# Side-chain changes in a nanobody against bacterial acylphosphatase

Target, bacterial acylphosphatase: MKHFNITITGKVQGVFFRKYTLEQAIQLGVKGFVRNEPNGNVYCEVEGEGLELQQFIEWCQKGSPMSDVAKVEIVEGVFRGFTHFTIQR

Starting nanobody (VHH): QVQLQESGGGLVQPGGSLRLSCAASGFTFSFYSMSWVRQAPGEGREWVSDILDNGVIILYADSVKGRFTIARDNVKNTLYLLMDSLKSDDTAVYYCARNRDLPPPSLEVIDHWGQGTQVTVSS

Predicted starting complex, target first:
């Protein structure tokens, strides 16, 4: 189990990005949260196994259908033990 | 033959900035993920940052987040590391490295190393 802090830059707000992120997290079985940032970015923390996290990160590069992802920046963090994946405000 | 040539190291005061460059040749640069790895005196090699082939996915070690910026120019076949807010514990030899796979923060996927450039942060 690993923990990633993920910042997603681009045309990523107002395009249902967080909804699609939640759906992907459920499908892959990863836990954490996703939120919009005041600066226009999407921020996500995610925990899971190596393969599921790799697949989640690869999805973040594609984003939601109407999004345009320019950058996905990832920092490994300390494991927190999330039990669900949620959309945060 | 694969060659990676780092430059831009030097002596800098705490809080200062440096920009490292790595000139790549002998392979198709745009097909590979690239890494910066550092080695402090008397220590093992520490992974610093990765950037994937198209530059979209970027990873940083927690110890450098918010201070270092990795970038690549696939036209000039050059990898960069912009280092800001340098601290004494950033003192190390910095290596440019080529990855075979998607990077976990791991040295085991590296198949080629540069010669390294010295960064010294000292008052």
């Amino acid at each position: 189990m690993k923990h990633f802090n993920i910042t997603i830059t681009g045309k990523v707000q107002g395009v249902f990005f967080r909804k699609y992120t939640l759906e992907q997290a459920i499908q892959l079985g990863v836990k954490g949260f996703v939120r919009n940032e005041p600066n226009g970015n999407v921020y996500c923390e995610v925990e899971g196994e190596g393969l599921e996290l790799q697949q989640f990160i690869e999805w973040c590069q594609k984003g939601s259908p109407m999004s345009d992802v320019a950058k996905v920046e990832i920092v490994e963090g300390v494991f927190r033990g999330f039990t669900h994946f949620t959309i945060q405000r | 033959q694969v060659q990676l040539q780092e430059s831009g190291g030097g002596l800098v005061q705490p809080g200062g900035s440096l920009r490292l460059s790595c000139a790549a040749s002998g392979f198709t640069f745009s097909f590979y993920s690239m890494s910066w790895v550092r080695q402090a005196p008397g220590e093992g090699r520490e992974w610093v940052s990765d950037i994937l082939d198209n530059g979209v996915i970027i990873l940083y070690a927690d110890s450098v987040k918010g201070r270092f910026t990795i970038a690549r120019d696939n036209v000039k076949n050059t990898l960069y590391l912009l280092m800001d807010s340098l601290k004494s514990d950033d003192t190390a030899v910095y290596y440019c490295a080529r990855n075979r796979d998607l990077p976990p923060p791991s040295l085991e996927v590296i198949d080629h190393w540069g010669q390294g450039t010295q960064v010294t942060v000292s008052s």

The site comprised a target helix spanning Gly50 to Gln61, a strand from Val69 to Glu76, and Lys2 and Phe4 on another strand. Both chains are numbered sequentially, without an antibody numbering scheme. All structures and binding effects described here were predicted by computation, not measured. Each variant was made from, and compared with, the best design so far, called the incumbent.

## CDR2 and the target strand

The first variant combined Val56Tyr and Ile57Tyr in CDR2. Binder Val56 had touched target Gln61 and Lys71 and shared a backbone hydrogen bond with Val72, while binder Ile57 lay against target Ile57 and Gln61. Following these changes, the modelled complex was far less stable. No reliable pose emerged, possibly because the rings were too bulky.

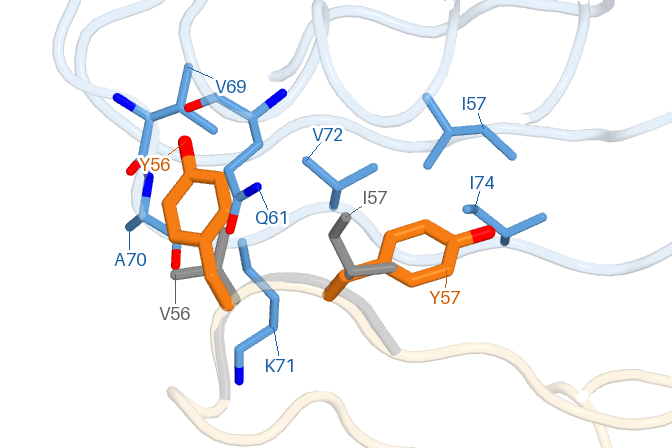
Val56Tyr and Ile57Tyr overlaid on the incumbent's pose, with old side chains gray, new ones orange, and target residues, including Ile57, Gln61 and Lys71, blue. Here and below, any dashes link polar atoms that lie close in one sampled model; the description keeps to bonds found in a majority of the models.

Ile58Thr altered a CDR2 residue that rested against target Lys71 and Glu73 and paired its backbone with Val72 and Ile74. Given this change, the binder was expected to bind far worse, and its placement became uncertain. Threonine retains isoleucine's branching, which suggested that size or hydrophobicity also mattered.

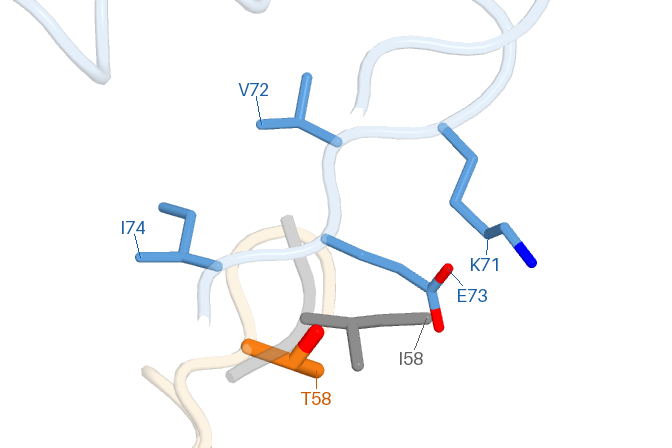
Ile58Thr beside target Lys71 to Ile74.

Ile58Thr was then paired with Leu59Phe, at a CDR2 residue touching target Ile74. Computed binding was far weaker, with no dependable pose. Ile58Thr had done the same alone, so the phenylalanine's effect remained unknown.

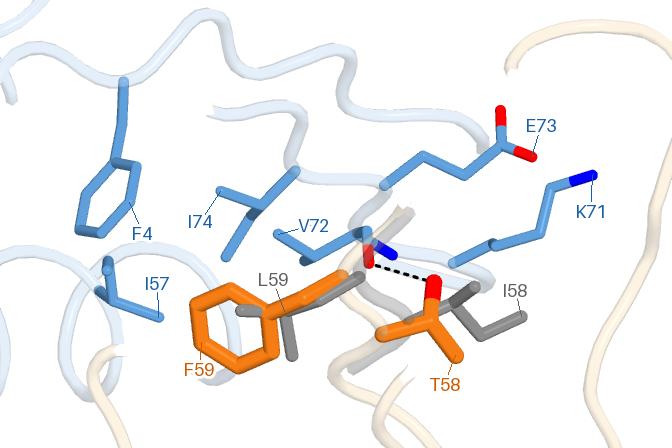
Ile58Thr and Leu59Phe near target Phe4, Lys71 and Ile74.

Ile58Asn put an amide in place of the side chain lying on target Lys71 and Glu73. The predicted complex was far less stable and its geometry unresolved. Asparagine is polar and a poor strand former, and either property could have contributed.

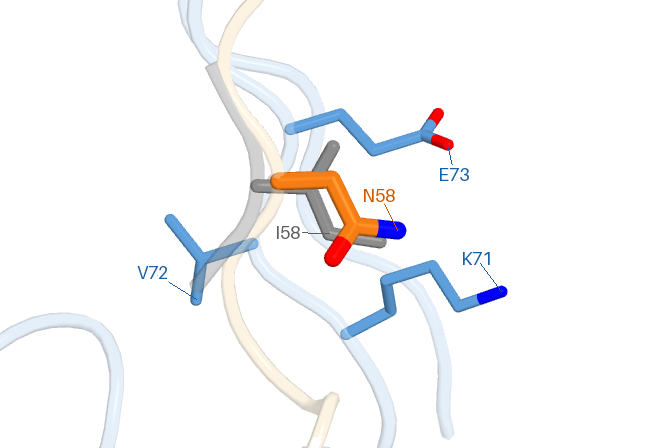
Ile58Asn overlaid on the incumbent's pose, beside target Lys71 to Glu73.

Val56Gln and Ile58Lys replaced both binder residues in contact with target Lys71. With these changes, the binder was expected to bind far worse. It could not be placed reliably. Lost hydrophobic packing or repulsion between the lysines was plausible, but neither change was isolated.

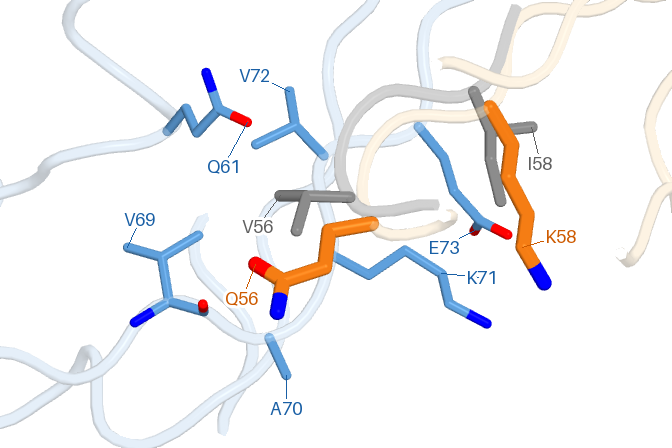
Val56Gln and Ile58Lys overlaid on the incumbent's pose, near target Gln61, Lys71 and Glu73.

## CDR2, CDR3 and the target helix

Ile57Phe, at the contact with target Ile57 and Gln61, came with Pro105Gly, at a CDR3 position lacking any persistent contact. Computed binding was far weaker, and the pose was uncertain. The ring may have crowded the helix, although the two effects were not separated.

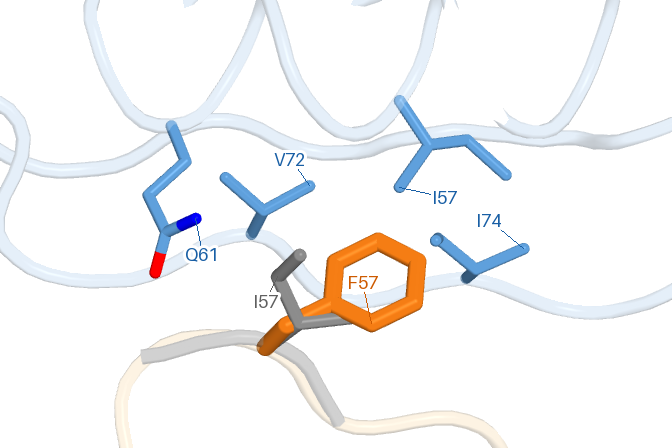
Ile57Phe overlaid on the incumbent's pose, near target Ile57, Gln61 and Val72.

Leu102Phe enlarged a CDR3 residue that lay against target Gln54. Following this change, the modelled complex was more stable, and the variant became the incumbent. Phe102 had the same partner, so the contacts did not explain the gain, though a flat ring may cover the glutamine more fully.

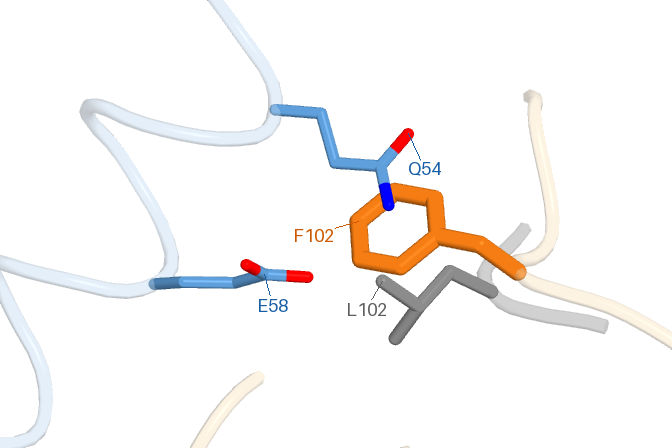
Leu102Phe beside target Gln54 and Glu58.

Asn54Ser and Pro105Tyr came next. Binder Asn54, in CDR2, had hydrogen-bonded to target Gln61, and Pro105 had grazed target Glu76. Given both changes, the binder was expected to bind worse. Yet Ser54 kept the bond, Tyr105 hydrogen-bonded to target Lys2 and lay against Lys2 and Phe4, and binder Ile57 reached target Val72. The contacts did not account for the loss.

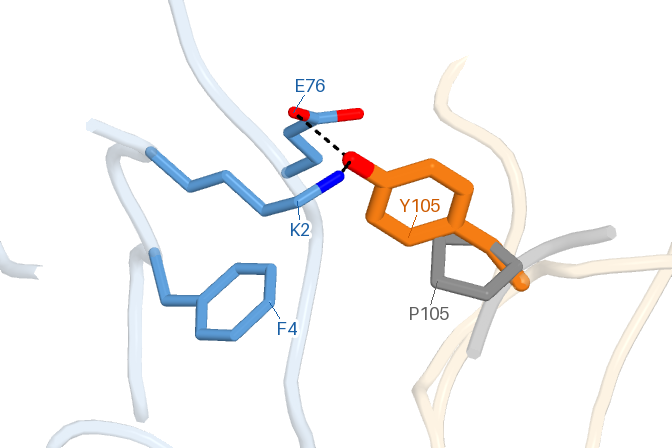
Pro105Tyr near target Lys2, Phe4 and Glu76.

Val56Met and Ile57Tyr enlarged the two CDR2 side chains packed against target Gln61. Computed binding was far weaker, without a credible pose. As with the earlier rings at binder position 57, crowding was a possible cause.

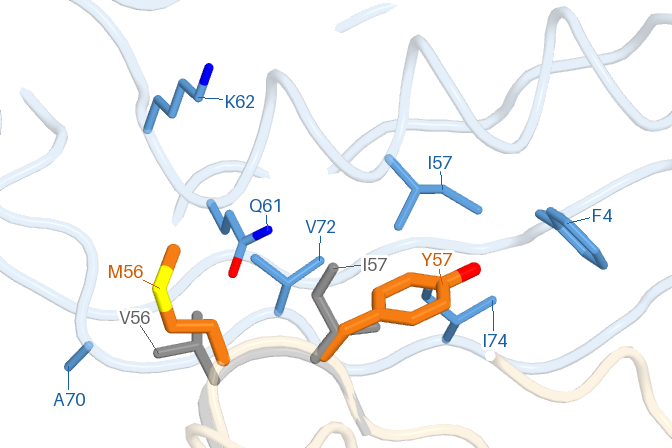
Val56Met and Ile57Tyr overlaid on the incumbent's pose, near target Ile57, Gln61 and Val72.

Ile57Met changed the residue touching target Ile57 and Gln61, while Phe102Thr removed the ring beside target Gln54. The predicted complex was far less stable and had no well-defined arrangement. Methionine's flexibility, the missing ring or both could have been responsible.

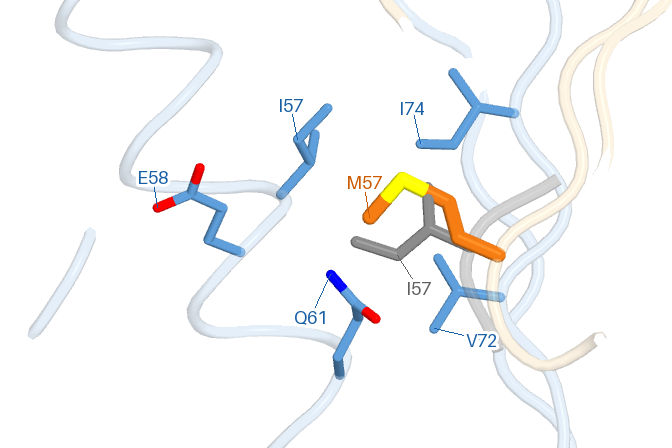
Ile57Met near target Ile57, Gln61 and Val72.

Leu52Val in CDR2 and Pro103Phe in CDR3 altered residues with no lasting target contact. With these changes, the binder was expected to bind far better, and it became the incumbent. Phe103 settled against target Phe4, Gly50, Leu53, Gln54 and Ile57, and binder Phe102 reached target Ile57. Val52 only brushed target Gln61. The new, largely hydrophobic packing was the likelier explanation, but neither change was tested alone.

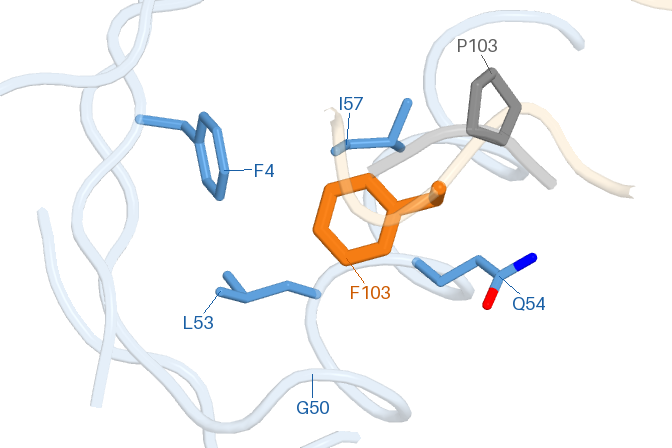
Pro103Phe among target Phe4, Gly50, Leu53, Gln54 and Ile57.

Val56Ile, beside target Gln61 and Lys71, was combined with Phe102His, at a ring covering target Gln54, Ile57 and Glu58. Computed binding was weaker. Ile56 retained valine's contacts, whereas His102 merely grazed Glu58. Binder Phe103 also lost target Gly50 and Leu53, and Pro105 lost target Phe4. This suggested that the smaller, more polar ring had loosened CDR3.

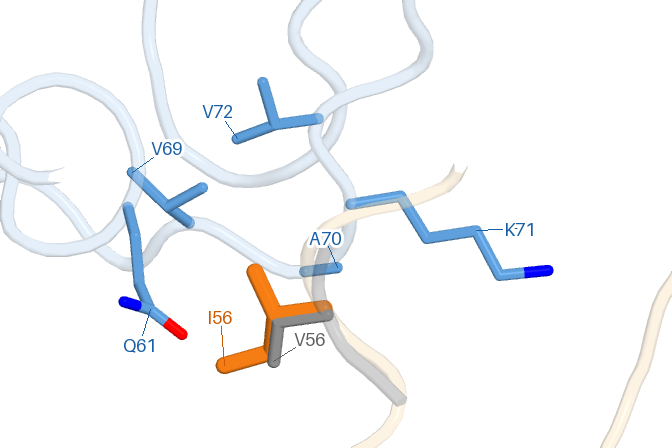
Val56Ile near target Gln61, Lys71 and Val72.

## The paired strands and neighbouring loops

Ile58Pro replaced the residue that touched target Lys71 and formed backbone bonds with Val72 and Ile74. Following this change, the modelled complex was far less stable, with no trustworthy pose. Proline lacks a backbone amide hydrogen and probably interrupted the strand pairing.

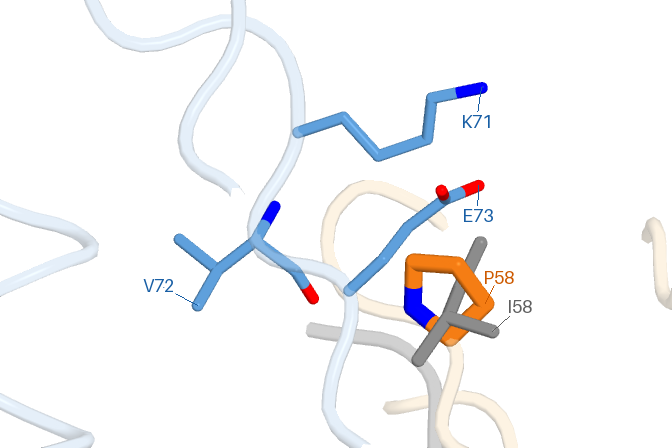
Ile58Pro overlaid on the incumbent's pose, beside target Lys71 to Glu73.

Phe31Ser, at a CDR1 position without regular target contact, accompanied Pro105Gly, where the proline now lay on target Phe4. Given both, the binder was expected to bind better, and the pair was carried forward. Ser31 remained out of steady contact, and Gly105 skimmed target Lys2. Binder Leu59 reached target Phe4, and framework Tyr60 gained a backbone bond to target Glu76. Binder Phe103 exchanged target Phe4, Leu53 and Ile57 for Leu51. Glycine may have let the loop resettle, although a contribution from Ser31 was not excluded.

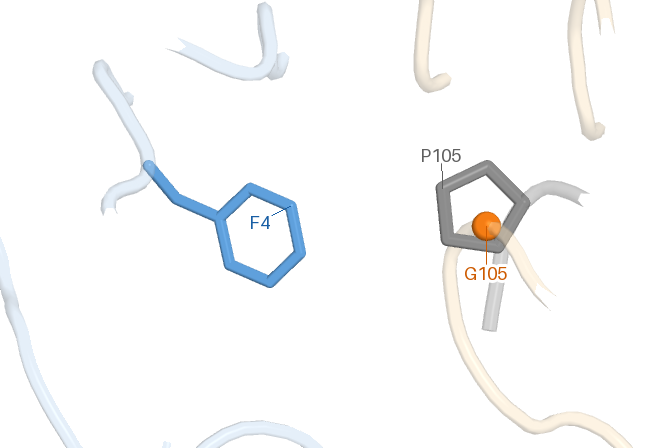
Pro105Gly near target Phe4.

Ile58Phe, at the backbone pairing with target Val72 and Ile74, came with Phe102Asn, at the contact with target Gln54, Ile57 and Glu58. Computed binding was weaker. Phe58 preserved the pairing and touched target Lys71 and Glu73, but Asn102 scarcely reached Gln54 and Glu58. Binder Pro104 gained a backbone bond to target Lys2, while Leu59 lost target Phe4 and Phe103 lost target Leu51. Reduced helix coverage was a plausible but unisolated cause.

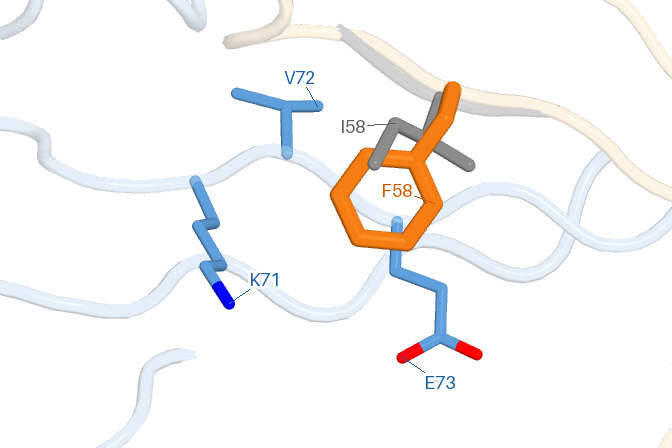
Ile58Phe beside target Lys71 to Glu73.

Ile57Val shortened the side chain contacting target Ile57, Gln61 and Val72. The predicted complex was about equally stable, and the incumbent was retained. Valine kept the same partners, suggesting that isoleucine's extra carbon added little.

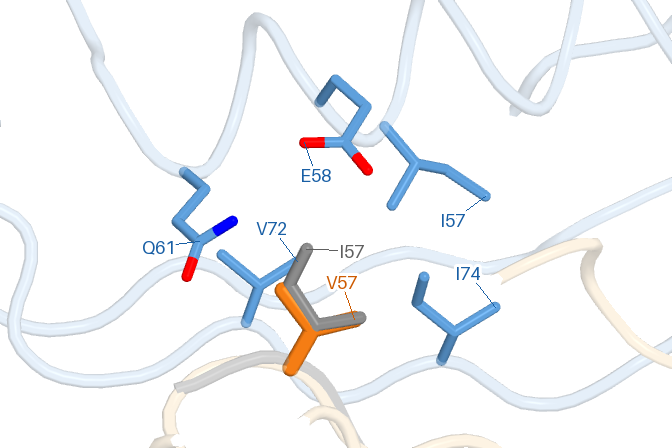
Ile57Val near target Ile57, Gln61 and Val72.

Ile58Gly removed the side chain from the residue paired with target Val72 and Ile74. With this change, the binder was expected to bind far worse. The backbone bonds persisted, but binder Leu59 and Phe103 lost target Phe4 and Leu51, respectively. Isoleucine probably helped hold the strand in shape, which flexible glycine would do poorly.

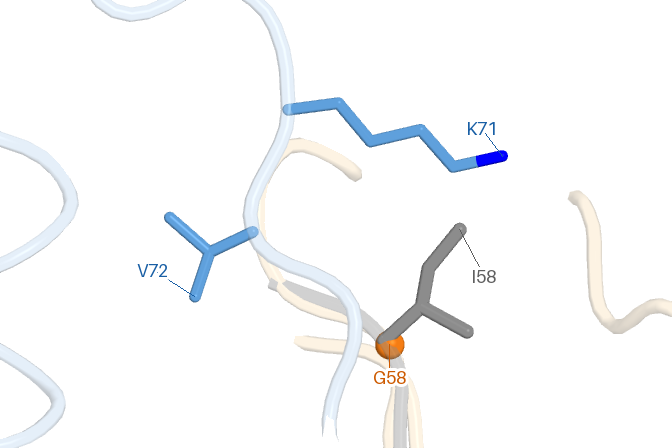
Ile58Gly beside target Lys71 and Val72.

## CDR3 at the start of the helix

Phe103Met replaced the ring resting on target Gly50 and Leu51. Computed binding was essentially unaltered, and the incumbent stayed. Met103 touched target Gly50 and Gln54, and binder Ile58 regained target Glu73. A flexible hydrophobic chain apparently served about as well as the ring.

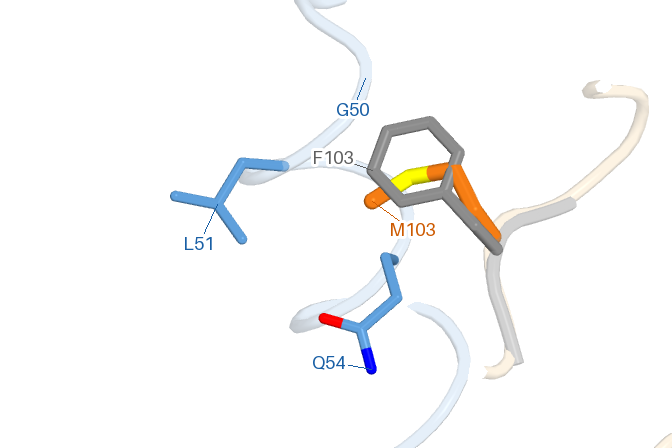
Phe103Met near target Gly50, Leu51 and Gln54.

Phe103Leu changed the same contact with target Gly50 and Leu51. The modelled complex was about as stable as before, so phenylalanine was kept. Leu103 touched Gly50, and the backbone of binder Gly105 hydrogen-bonded to target Lys2. Aromaticity again seemed dispensable here.

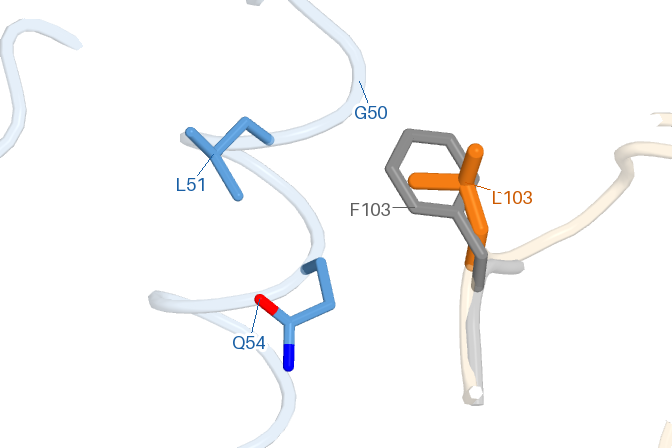
Phe103Leu near target Gly50, Leu51 and Gln54.

## The interface as a whole

The best design carried Phe31Ser, Leu52Val, Leu102Phe, Pro103Phe and Pro105Gly, and was predicted to bind far better than the starting nanobody.

Its sequence: QVQLQESGGGLVQPGGSLRLSCAASGFTFSSYSMSWVRQAPGEGREWVSDIVDNGVIILYADSVKGRFTIARDNVKNTLYLLMDSLKSDDTAVYYCARNRDFFPGSLEVIDHWGQGTQVTVSS

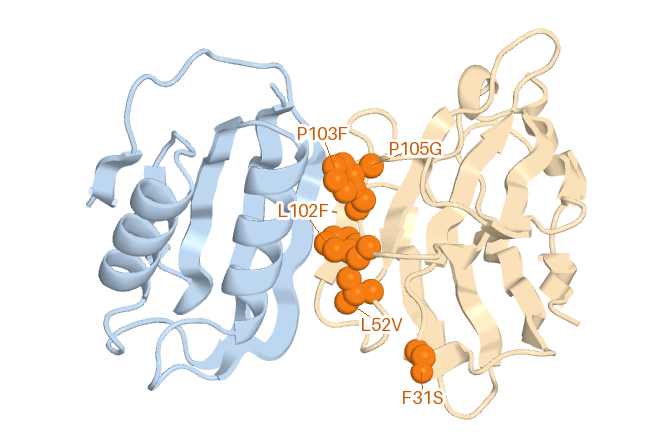
The final complex, with the target pale blue, the binder pale orange and side chains differing from the start as orange spheres.

The predictions favored a binder strand whose backbone, at positions 56, 58 and 60, paired with target Val72, Ile74 and Glu76. Branched hydrophobic side chains suited it: valine at 56, isoleucine or valine at 57, and especially isoleucine at 58. Around this strand, binder Asn54 bonded to target Gln61, Leu59 lay on target Phe4 and Ile74, and framework Lys65 touched target Val75.

In CDR3, the predictions favored phenylalanine at 102, across target Gln54, Ile57 and Glu58, and a sizeable hydrophobic residue at 103 near target Gly50, where phenylalanine, methionine and leucine were comparable. Binder Pro104 added packing against target Phe4, Gln54 and Ile57.

The predictions disfavored glycine, proline and small polar residues at binder position 58. Rings at 57 and smaller polar residues at 102 also appeared best avoided, although that evidence came only from combined changes.